# Reading a nanobody interface on ribosomal protein S7

The target is protein S7 of the *Paramecium* 40S ribosomal subunit, possibly just one domain of it. The site combines an acidic loop, a second loop with exposed hydrophobic side chains, and neighbouring strands and helices.

Target sequence: MAANKFWKKTELSNLEQQVGVALTQIEQSLADAKNLKLSSVVDYTAKINAKKQVYLVYIPHPCLSVFNKVSSKLLPELEKRLKATILVVAKRTIESKWVKSHRSQTRPNSRTLTSVYDAILEDLVAPTFILGRRTRVRVDGTKFYRIFLDEQDKAELEPRLDAVKAVYKLLTTRDLEFEFRRDDVFYSKRGASKKVQRKQ

Starting nanobody: QVQLQESGGGLVQAGGSLRLSCAASGSDLSLLDSGWYRQAPGKQRELVAAIYRKGRTDYANSVKGRFTISRDNAANTVYLQMNSLKPEDTAVYYCNVIERLRGMREPSYWGQGTQVTVSS

In silico complex, binder last:
Amino acid sequence: MAANKFWKKTELSNLEQQVGVALTQIEQSLADAKNLKLSSVVDYTAKINAKKQVYLVYIPHPCLSVFNKVSSKLLPELEKRLKATILVVAKRTIESKWVKSHRSQTRPNSRTLTSVYDAILEDLVAPTFILGRRTRVRVDGTKFYRIFLDEQDKAELEPRLDAVKAVYKLLTTRDLEFEFRRDDVFYSKRGASKKVQRKQ
Amino acid sequence: QVQLQESGGGLVQAGGSLRLSCAASGSDLSLLDSGWYRQAPGKQRELVAAIYRKGRTDYANSVKGRFTISRDNAANTVYLQMNSLKPEDTAVYYCNVIERLRGMREPSYWGQGTQVTVSS
């Protein structure tokens, strides 16, 4: 049942019911997806004036590891069944500077505004690796962020980038520009592994 | 969690050939970037060949034209075909794979290694 796929106490919207049904059908052929739960689904089609339907799926943060394992097979099947672009982000909490100053507690870096916004971007472009990020200031003083993506993922990711830019703008007010680059990961001085940049 | 098992090493005469295999479990190699490294006694580990998830390959200059990396997605195995072997190729050969999760290259997984010895 669609309700079994959602971690929420409120009644499911019509869209959430449709997504839950599609996910339940996909689980029959993709068993690893059985452990995936959803928090909510929001229709962004009108909000970003998109020609094709765009849905933003929120997942509970504990489900992020499950999603990362299944996403390459799950997302195409969801998009096919729903005839829509499906974007997925994990729910995150931003703690204010007031909590830090008034509770004599260290605010985890994972809960700062910047860290949450960076993590949302990583969710939206997953599973690709963000090769680099640069902040640029336009002539009129406004900012934009250049995001370098792995060209190996261009075929799968490029059709989604307009939706990603628009949704990210609504979520964060940040302007993105994407560029695909070749990643020579085995020849980097950082080697075959990098420090894990986990945000709590 | 990805686990890697190398095989195919052994003793061979100079000019001979060997084919190394790296069988993976826990994830599909078609979703990972894979490489072969080698480490000779007293030397640092060095990259020999890489095959990226979409099929691009790279080789160390010392092995270009002699070694070929390939992947069989159905068998979930990466191969290193080593031809025209030289005594300088004597080393322990390690398979390495890199997962790319949410903009990170970790985790990186290594096999236990397989010995290749080339006699003159």
């Amino acid at each position: 049942m669609a309700a079994n796929k959602f971690w929420k106490k409120t009644e499911l919207s019509n869209l959430e019911q449709q997504v839950g049904v599609a996910l339940t059908q996909i689980e029959q052929s993709l068993a690893d997806a059985k452990n995936l739960k959803l928090s909510s689904v929001v229709d962004y089609t009108a909000k970003i004036n998109a020609k094709k339907q765009v849905y933003l799926v929120y997942i509970p943060h504990p489900c992020l590891s499950v999603f990362n394992k299944v996403s390459s097979k799950l997302l195409p099947e969801l998009e096919k069944r729903l005839k829509a672009t499906i974007l997925v982000v994990a729910k995150r909490t931003i703690e204010s500077k007031w909590v830090k100053s008034h509770r004599s507690q260290t605010r985890p870096n994972s809960r700062t505004l910047t860290s949450v916004y960076d993590a949302i971007l990583e969710d939206l472009v997953a599973p690709t690796f963000i090769l680099g990020r640069r902040t640029r200031v336009r002539v009129d003083g406004t900012k934009f962020y250049r995001i370098f993506l792995d060209e190996q993922d261009k075929a799968e990711l490029e059709p989604r980038l307009d939706a990603v830019k628009a949704v990210y703008k609504l979520l964060t007010t940040r302007d993105l520009e994407f560029e695909f680059r070749r990643d020579d990961v085995f020849y980097s001085k950082r080697g075959a592994s990098k420090k894990v940049q986990r945000k709590q | 969690q990805v686990q890697l098992q190398e095989s195919g090493g052994g003793l061979v005469q100079a000019g001979g050939s060997l084919r190394l295999s790296c069988a993976a479990s826990g994830s599909d190699l078609s979703l990972l970037d894979s490489g072969w490294y080698r480490q000779a006694p007293g030397k640092q580990r060095e990259l020999v060949a890489a095959i990226y998830r979409k099929g691009r390959t790279d080789y160390a200059n010392s092995v270009k034209g002699r070694f070929t990396i390939s992947r069989d997605n159905a068998a979930n195995t990466v191969y290193l075909q080593m031809n025209s072997l030289k005594p300088e190729d004597t080393a322990v050969y390690y398979c390495n794979v890199i997962e790319r999760l949410r903009g990170m290259r970790e985790p990186s997984y290594w096999g236990q290694g397989t010995q290749v010895t080339v006699s003159s």

The structures and binding outcomes here are all computed predictions, with no experimental measurements behind them. Numbering runs sequentially along each chain, without an antibody scheme. Substitutions are always in the binder, and residues numbered above 120 always belong to the target. Each mutant is built on the best design so far, called the working design, and compared with it.

## The binding loops CDR2 and CDR3

Lys54 in CDR2 rests against the target's Gln152, hydrogen-bonds to it through the backbone and forms a salt bridge with Glu156. Would you call Lys54Thr better, worse or a tie? The prediction is worse, and no reliable pose emerges. Threonine may be too short to engage this acidic loop.

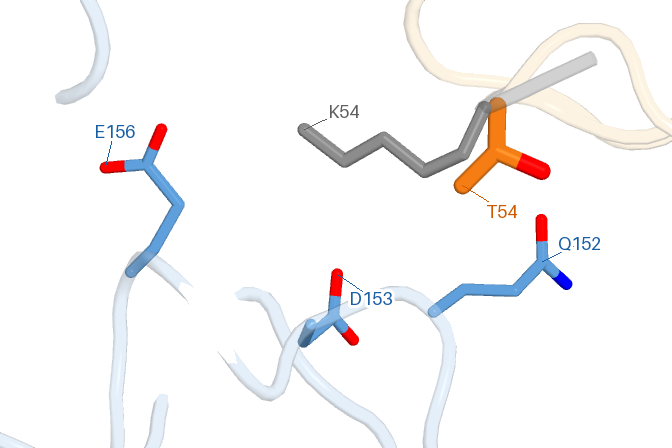
Lys54Thr beside target Gln152, Asp153 and Glu156, with the old side chain gray, the new one orange and the target's residues blue. Each close-up shows one of several predicted models, with close polar atoms joined by dashes; the discussion ignores those that don't recur across predictions.

Met104 in CDR3 has no consistent contact with the target. How does Met104Leu stack up against the working design? It comes out ahead in predicted binding and is kept. Leucine only grazes Phe129, while the binder moves and loses the Tyr59–Tyr187 hydrogen bond and the Arg100–Asp150 salt bridge. These contacts don't explain the gain.

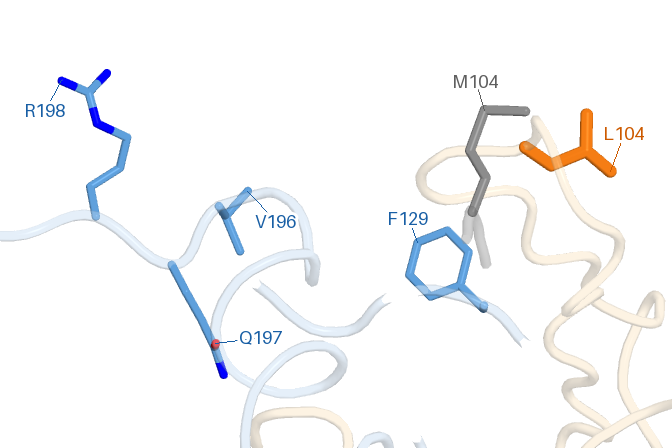
Met104Leu with target Phe129, Val196, Gln197 and Arg198.

Lys54 still touches Gln152 and pairs with Glu156. How would Lys54Asp change the interaction? It is predicted to weaken it. The Gln152 contacts survive, but the salt bridge goes, and the binder's Arg56 loses its links to Asp183 and Asp184. An acidic loop probably repels the added negative charge.

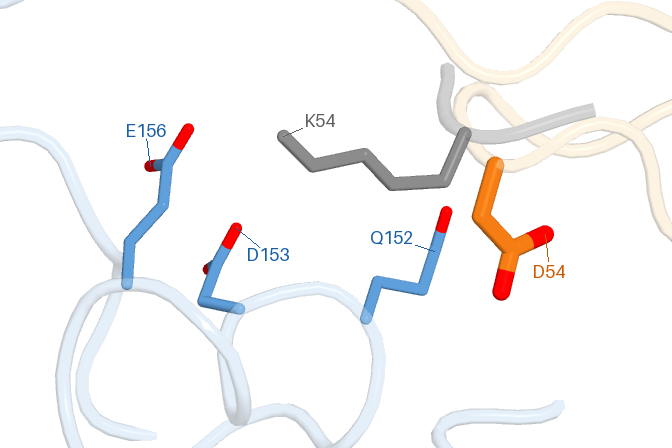
Lys54Asp with target Gln152, Asp153 and Glu156.

Glu106 in CDR3 makes no lasting contact. Is Glu106Ile better, worse or a tie? It is predicted to be better and joins the working design. Isoleucine brushes Val185 and the binder resettles: Arg100 meets Leu131, Gly103 hydrogen-bonds to Glu122, and Arg53 leaves Gln152. Shedding a negative charge at this largely acidic site may help.

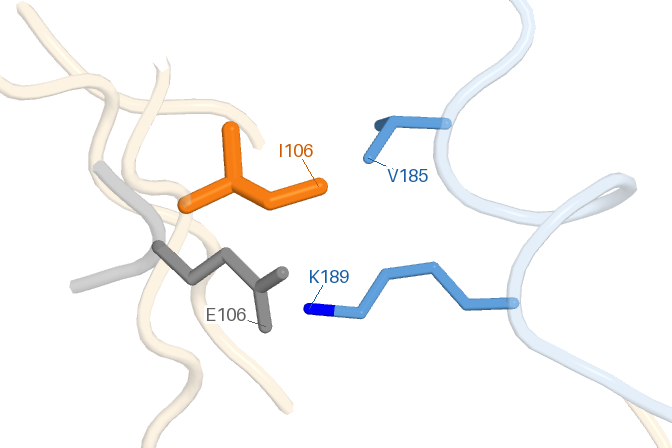
Glu106Ile with target Val185 and Lys189.

## The Asp183–Tyr187 loop and its surroundings

Asp33 in CDR1 lies against Phe186 and is now close to the target's Asp183. Where does Asp33Asn stand against the working design? It is ahead in predicted binding and is carried forward. Asparagine touches both Val185 and Phe186, and the binder's Arg100 gains contact with Asp183. The amide likely relieves repulsion while preserving the shape.

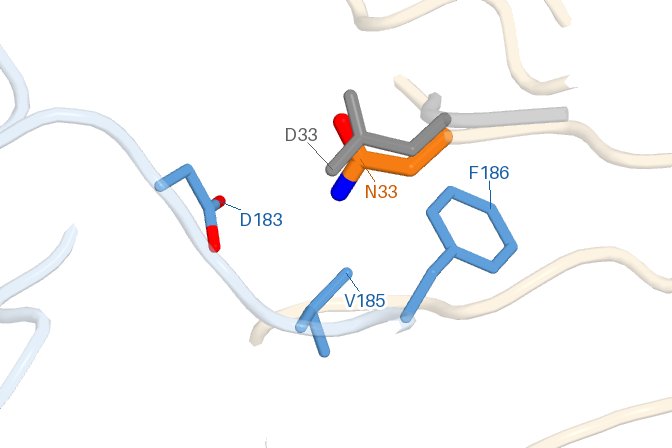
Asp33Asn with target Asp183, Val185 and Phe186.

Tyr52 in CDR2 sits against Asp183 and Phe186 and hydrogen-bonds to the Asp183 backbone, while Pro107 and Ser108 have no steady partners. What would Tyr52Met, Pro107Leu and Ser108Asp do together? Predicted binding hardly changes, so the working design stays. Methionine keeps both neighbours but loses the hydrogen bond, Leu107 finds no partner, and Asp108 pairs with Arg190. Gains and losses may cancel.

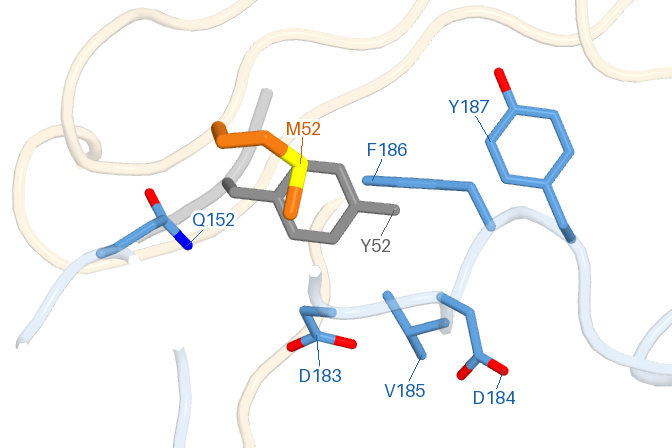
Tyr52Met with target Gln152 and the Asp183–Tyr187 loop.

Ile106 now leans on Val185. Is Ile106Pro better, worse or a tie? The prediction is far worse. Proline touches Phe129 instead, Tyr52 leaves Asp183, and Asn33 leaves Val185. Its ring restricts the backbone and may bend CDR3 unfavourably.

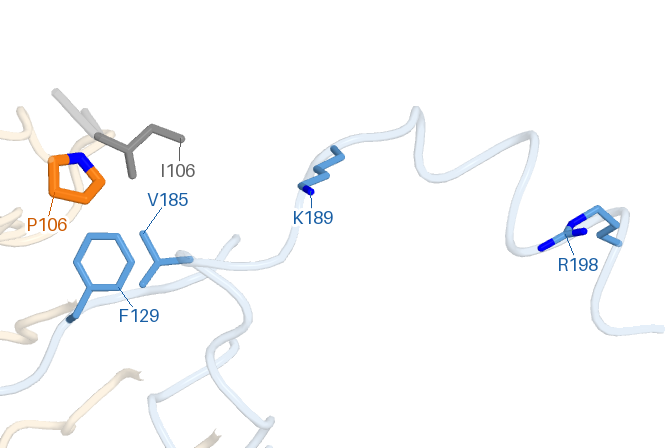
Ile106Pro with target Phe129, Val185, Lys189 and Arg198.

Tyr109, at the end of CDR3, has no regular contact with the target. How does Tyr109Thr compare with the working design? It falls far behind in predicted binding. Threonine makes no contact either, yet the binder moves and Tyr52 loses Asp183. The tyrosine may support the loop from within the nanobody.

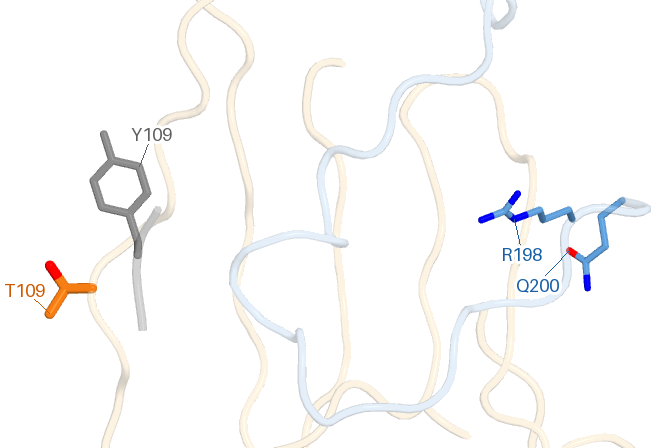
Tyr109Thr with target Arg198 and Gln200.

Asp58 in CDR2 rests against Tyr187. How would Asp58Ser affect the interaction? It is predicted to weaken it greatly. Serine hydrogen-bonds to Asp184 and touches Phe186, but the binder repositions, and its Arg102 leaves the target's Leu64 and Asp123. Aspartate may help set the docking angle, so removing acids is no universal rule.

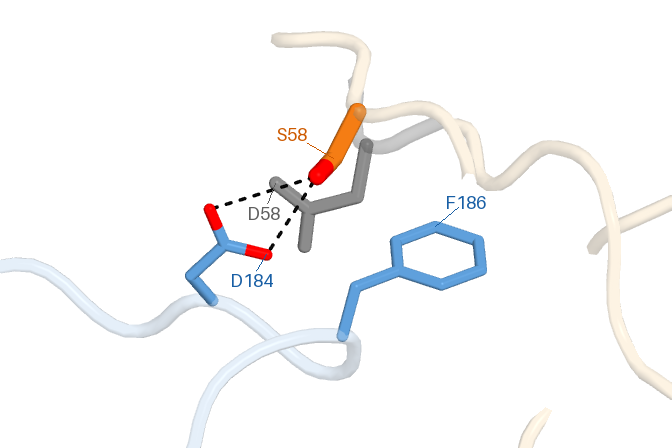
Asp58Ser with target Asp184 and Phe186, the old binder laid onto the new pose.

Tyr52 still spans Asp183 and Phe186. Would you call Tyr52His better, worse or a tie? It is predicted to be far worse, with no dependable placement on the target. The smaller, more polar ring may cover Phe186 poorly.

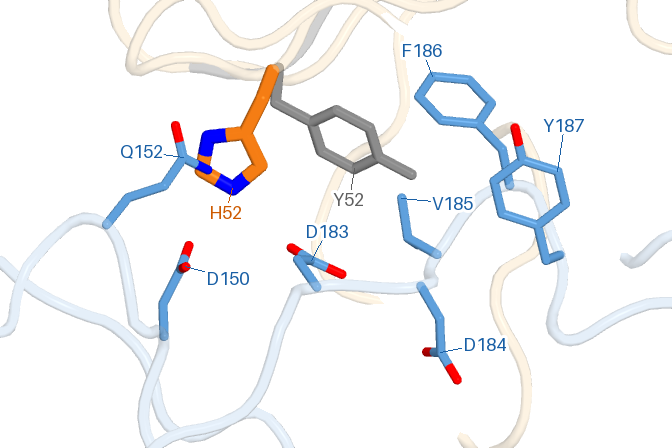
Tyr52His laid onto the earlier design's pose, with target Asp150, Gln152, Asp183 and Phe186.

Given that same tyrosine's hold on Asp183 and Phe186, how does Tyr52Lys stack up? It is far behind in predicted binding. Lysine forms salt bridges with Asp150 and Asp183, but it loses Phe186, as do the binder's Asn33 and Tyr37. The charge pairs apparently cannot replace that hydrophobic contact.

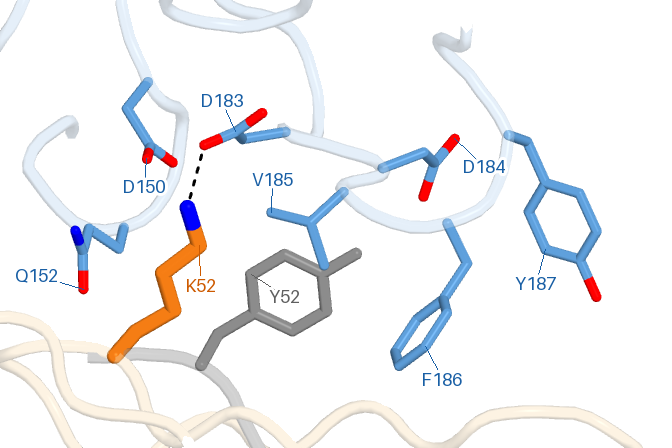
Tyr52Lys with target Asp150, Gln152, Asp183 and Phe186.

## CDR3 along the strand and neighbouring residues

Ser34 and Gly35 in CDR1 just reach Phe186, and Gly103 in CDR3 hydrogen-bonds to Glu122 through its backbone. What would Ser34Phe, Gly35Arg and Gly103Ile do together? They are predicted to weaken binding greatly, and the binder docks differently. Phe34 has no steady partner, Arg35 meets Val185, and Ile103 keeps the hydrogen bond while touching the target's Asp118, Leu121, Ile130 and Arg133. Added bulk may force the rearrangement, but no single substitution can be blamed.

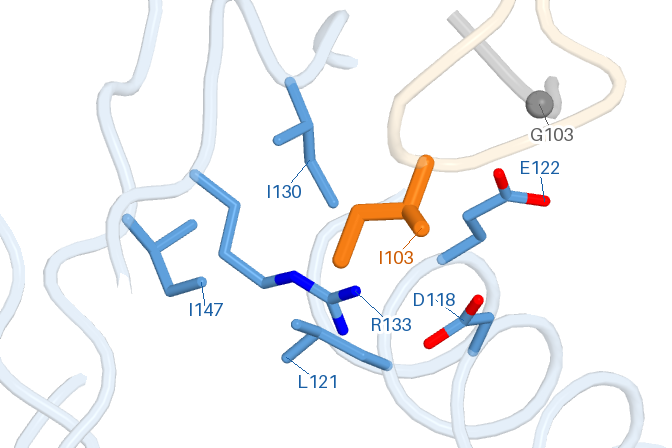
Gly103Ile with target Asp118, Leu121, Glu122, Ile130 and Arg133.

Leu104 has by now settled against Ile130, Gly132 and Arg133. Is Leu104Pro better, worse or a tie? The prediction is far worse. Proline loses all three contacts, and Tyr52 slips off Asp183. It probably lacks the reach and backbone freedom to lie along this strand.

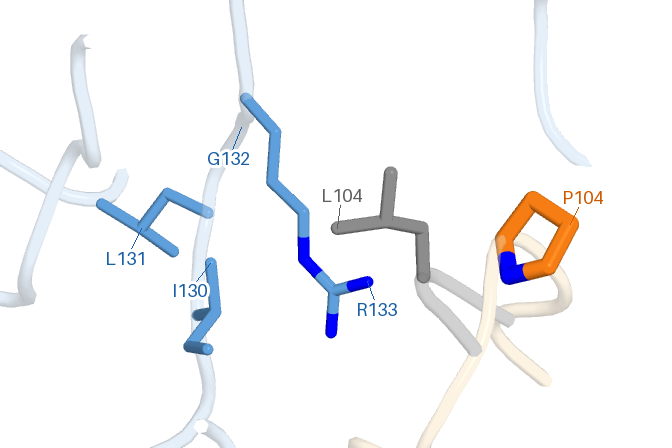
Leu104Pro with target Ile130, Leu131, Gly132 and Arg133.

Ile106 remains against Val185. How does Ile106Tyr compare with the working design? Predicted binding is roughly level, and isoleucine stays. Tyrosine keeps Val185 and hydrogen-bonds to Ser188, while Arg100 loses its packing with Asp183. The position seems to have room for a larger side chain without rewarding it.

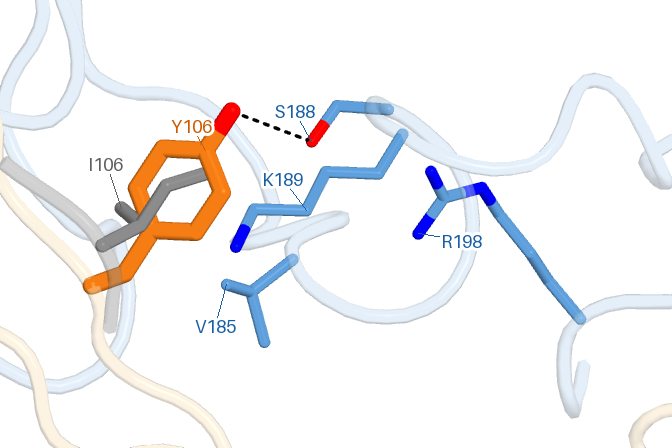
Ile106Tyr with target Val185, Ser188, Lys189 and Arg198.

## CDR2 and the Asp150–Glu156 stretch

Tyr52 holds Asp183 and Phe186, Lys54 engages Gln152, Asp153 and Glu156, and Arg56 touches Arg182 and the Asp183 backbone. How would Tyr52Arg, Lys54Pro and Arg56Tyr change the interaction? They are predicted to weaken it sharply, leaving no trustworthy pose. Replacing three contacting residues probably dismantles the CDR2 grip, though their effects cannot be separated.

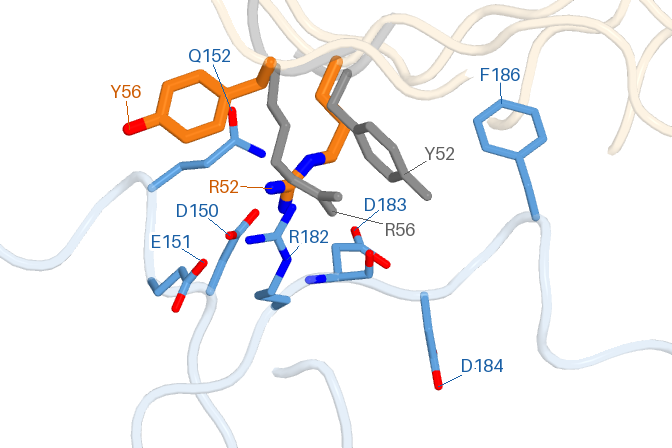
Tyr52Arg and Arg56Tyr laid onto the earlier design's pose, with target Gln152, Arg182, Asp183 and Phe186.

Lys54 touches Gln152 and forms salt bridges with Asp153 and Glu156, Ile106 touches Val185, and Pro107 has no partner. Is the mutant with Lys54Gln, Ile106Thr and Pro107Ala better, worse or a tie? It is predicted to be better, and all three are kept. Glutamine hydrogen-bonds to Asp150, Gln152 and Asp153, and the binder's Arg56 gains a salt bridge with Glu151. Thr106 grazes Val185 and Val196, and Ala107 grazes Val196. The hydrogen bonds may make up for the lost charge, but the credit belongs to the set.

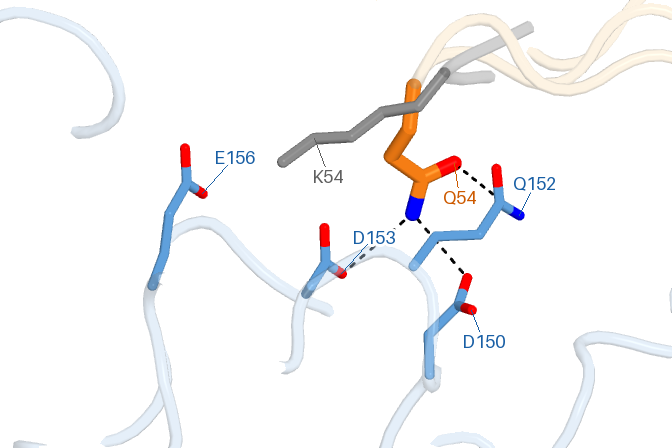
Lys54Gln with target Asp150, Gln152, Asp153 and Glu156.

Gly55 in CDR2 only skims Gln152. How does Gly55Leu stack up? It is about level in predicted binding and is not adopted. Leucine also just skims Gln152, so its side chain probably points away from the interface.

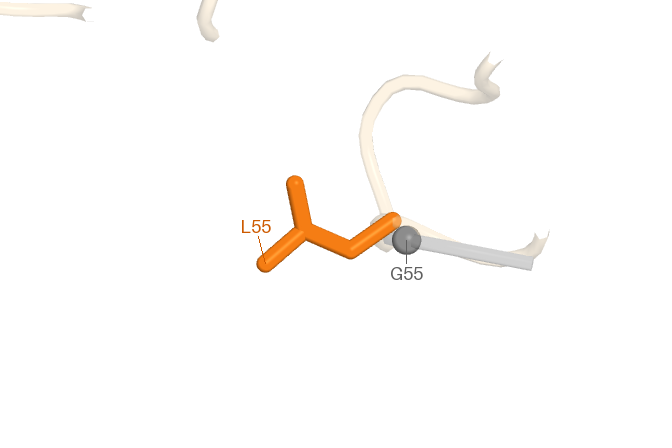
Gly55Leu, with no target residue close enough to be drawn.

Tyr52 now touches Gln152, Asp183, Val185 and Phe186, Arg53 pairs with Asp153, and Arg102 engages the target's Asn68, Glu122 and Asp123. What would Tyr52Thr, Arg53Glu and Arg102His do? They are predicted to weaken binding greatly, and no convincing pose is found. Losing an aromatic ring and two arginines that face acids is a plausible combined cause.

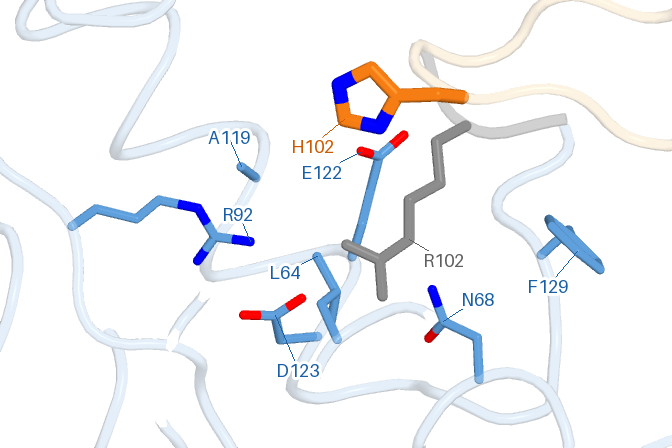
Arg102His laid onto the earlier design's pose, with target Asn68, Arg92, Glu122 and Asp123.

## The interface as a whole

The best design carries Asp33Asn, Lys54Gln, Met104Leu, Glu106Thr and Pro107Ala. Its interface is modelled with confidence, and its predicted binding is far better than that of the starting nanobody.

Final sequence: QVQLQESGGGLVQAGGSLRLSCAASGSDLSLLNSGWYRQAPGKQRELVAAIYRQGRTDYANSVKGRFTISRDNAANTVYLQMNSLKPEDTAVYYCNVIERLRGLRTASYWGQGTQVTVSS

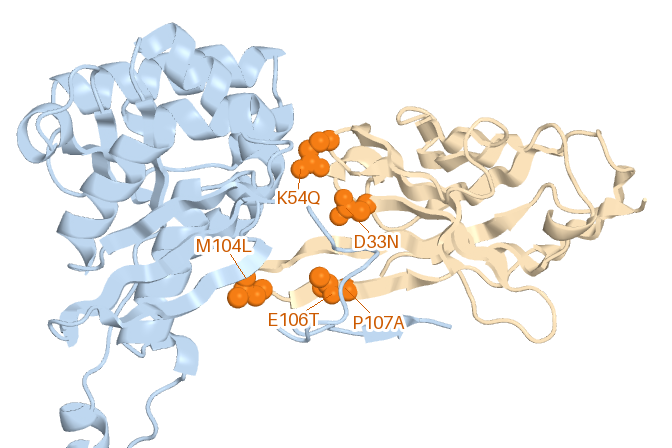
The whole final complex, with the target pale blue, the binder pale orange and the side chains that differ from the start as orange spheres.

The predictions favor a mostly nonpolar cradle for the target's Phe186, built from the binder's Tyr37, Leu47, Ala50, Tyr52 and Ile98, with neutral Asn33 alongside. Position 52 appears to need a large side chain with ample nonpolar surface: tyrosine serves, and methionine is tolerated in one combination.

Around this core, the modelled binder meets the target's acids with arginines at 53, 56, 100 and 102 and a long hydrogen-bonding side chain, lysine or glutamine, at 54. The predictions also favor leucine at 104 against the Ile130–Arg133 strand, an uncharged residue at 106, and keeping Asp58 and Tyr109.

They argue against acids at 33, 54 and 106, threonine at 54, histidine or lysine at 52, proline at 104 or 106, and adding bulk at 34, 35 and 103 together. A new salt bridge or hydrogen bond seems to be worth little if it disturbs the hold on Asp183 and Phe186.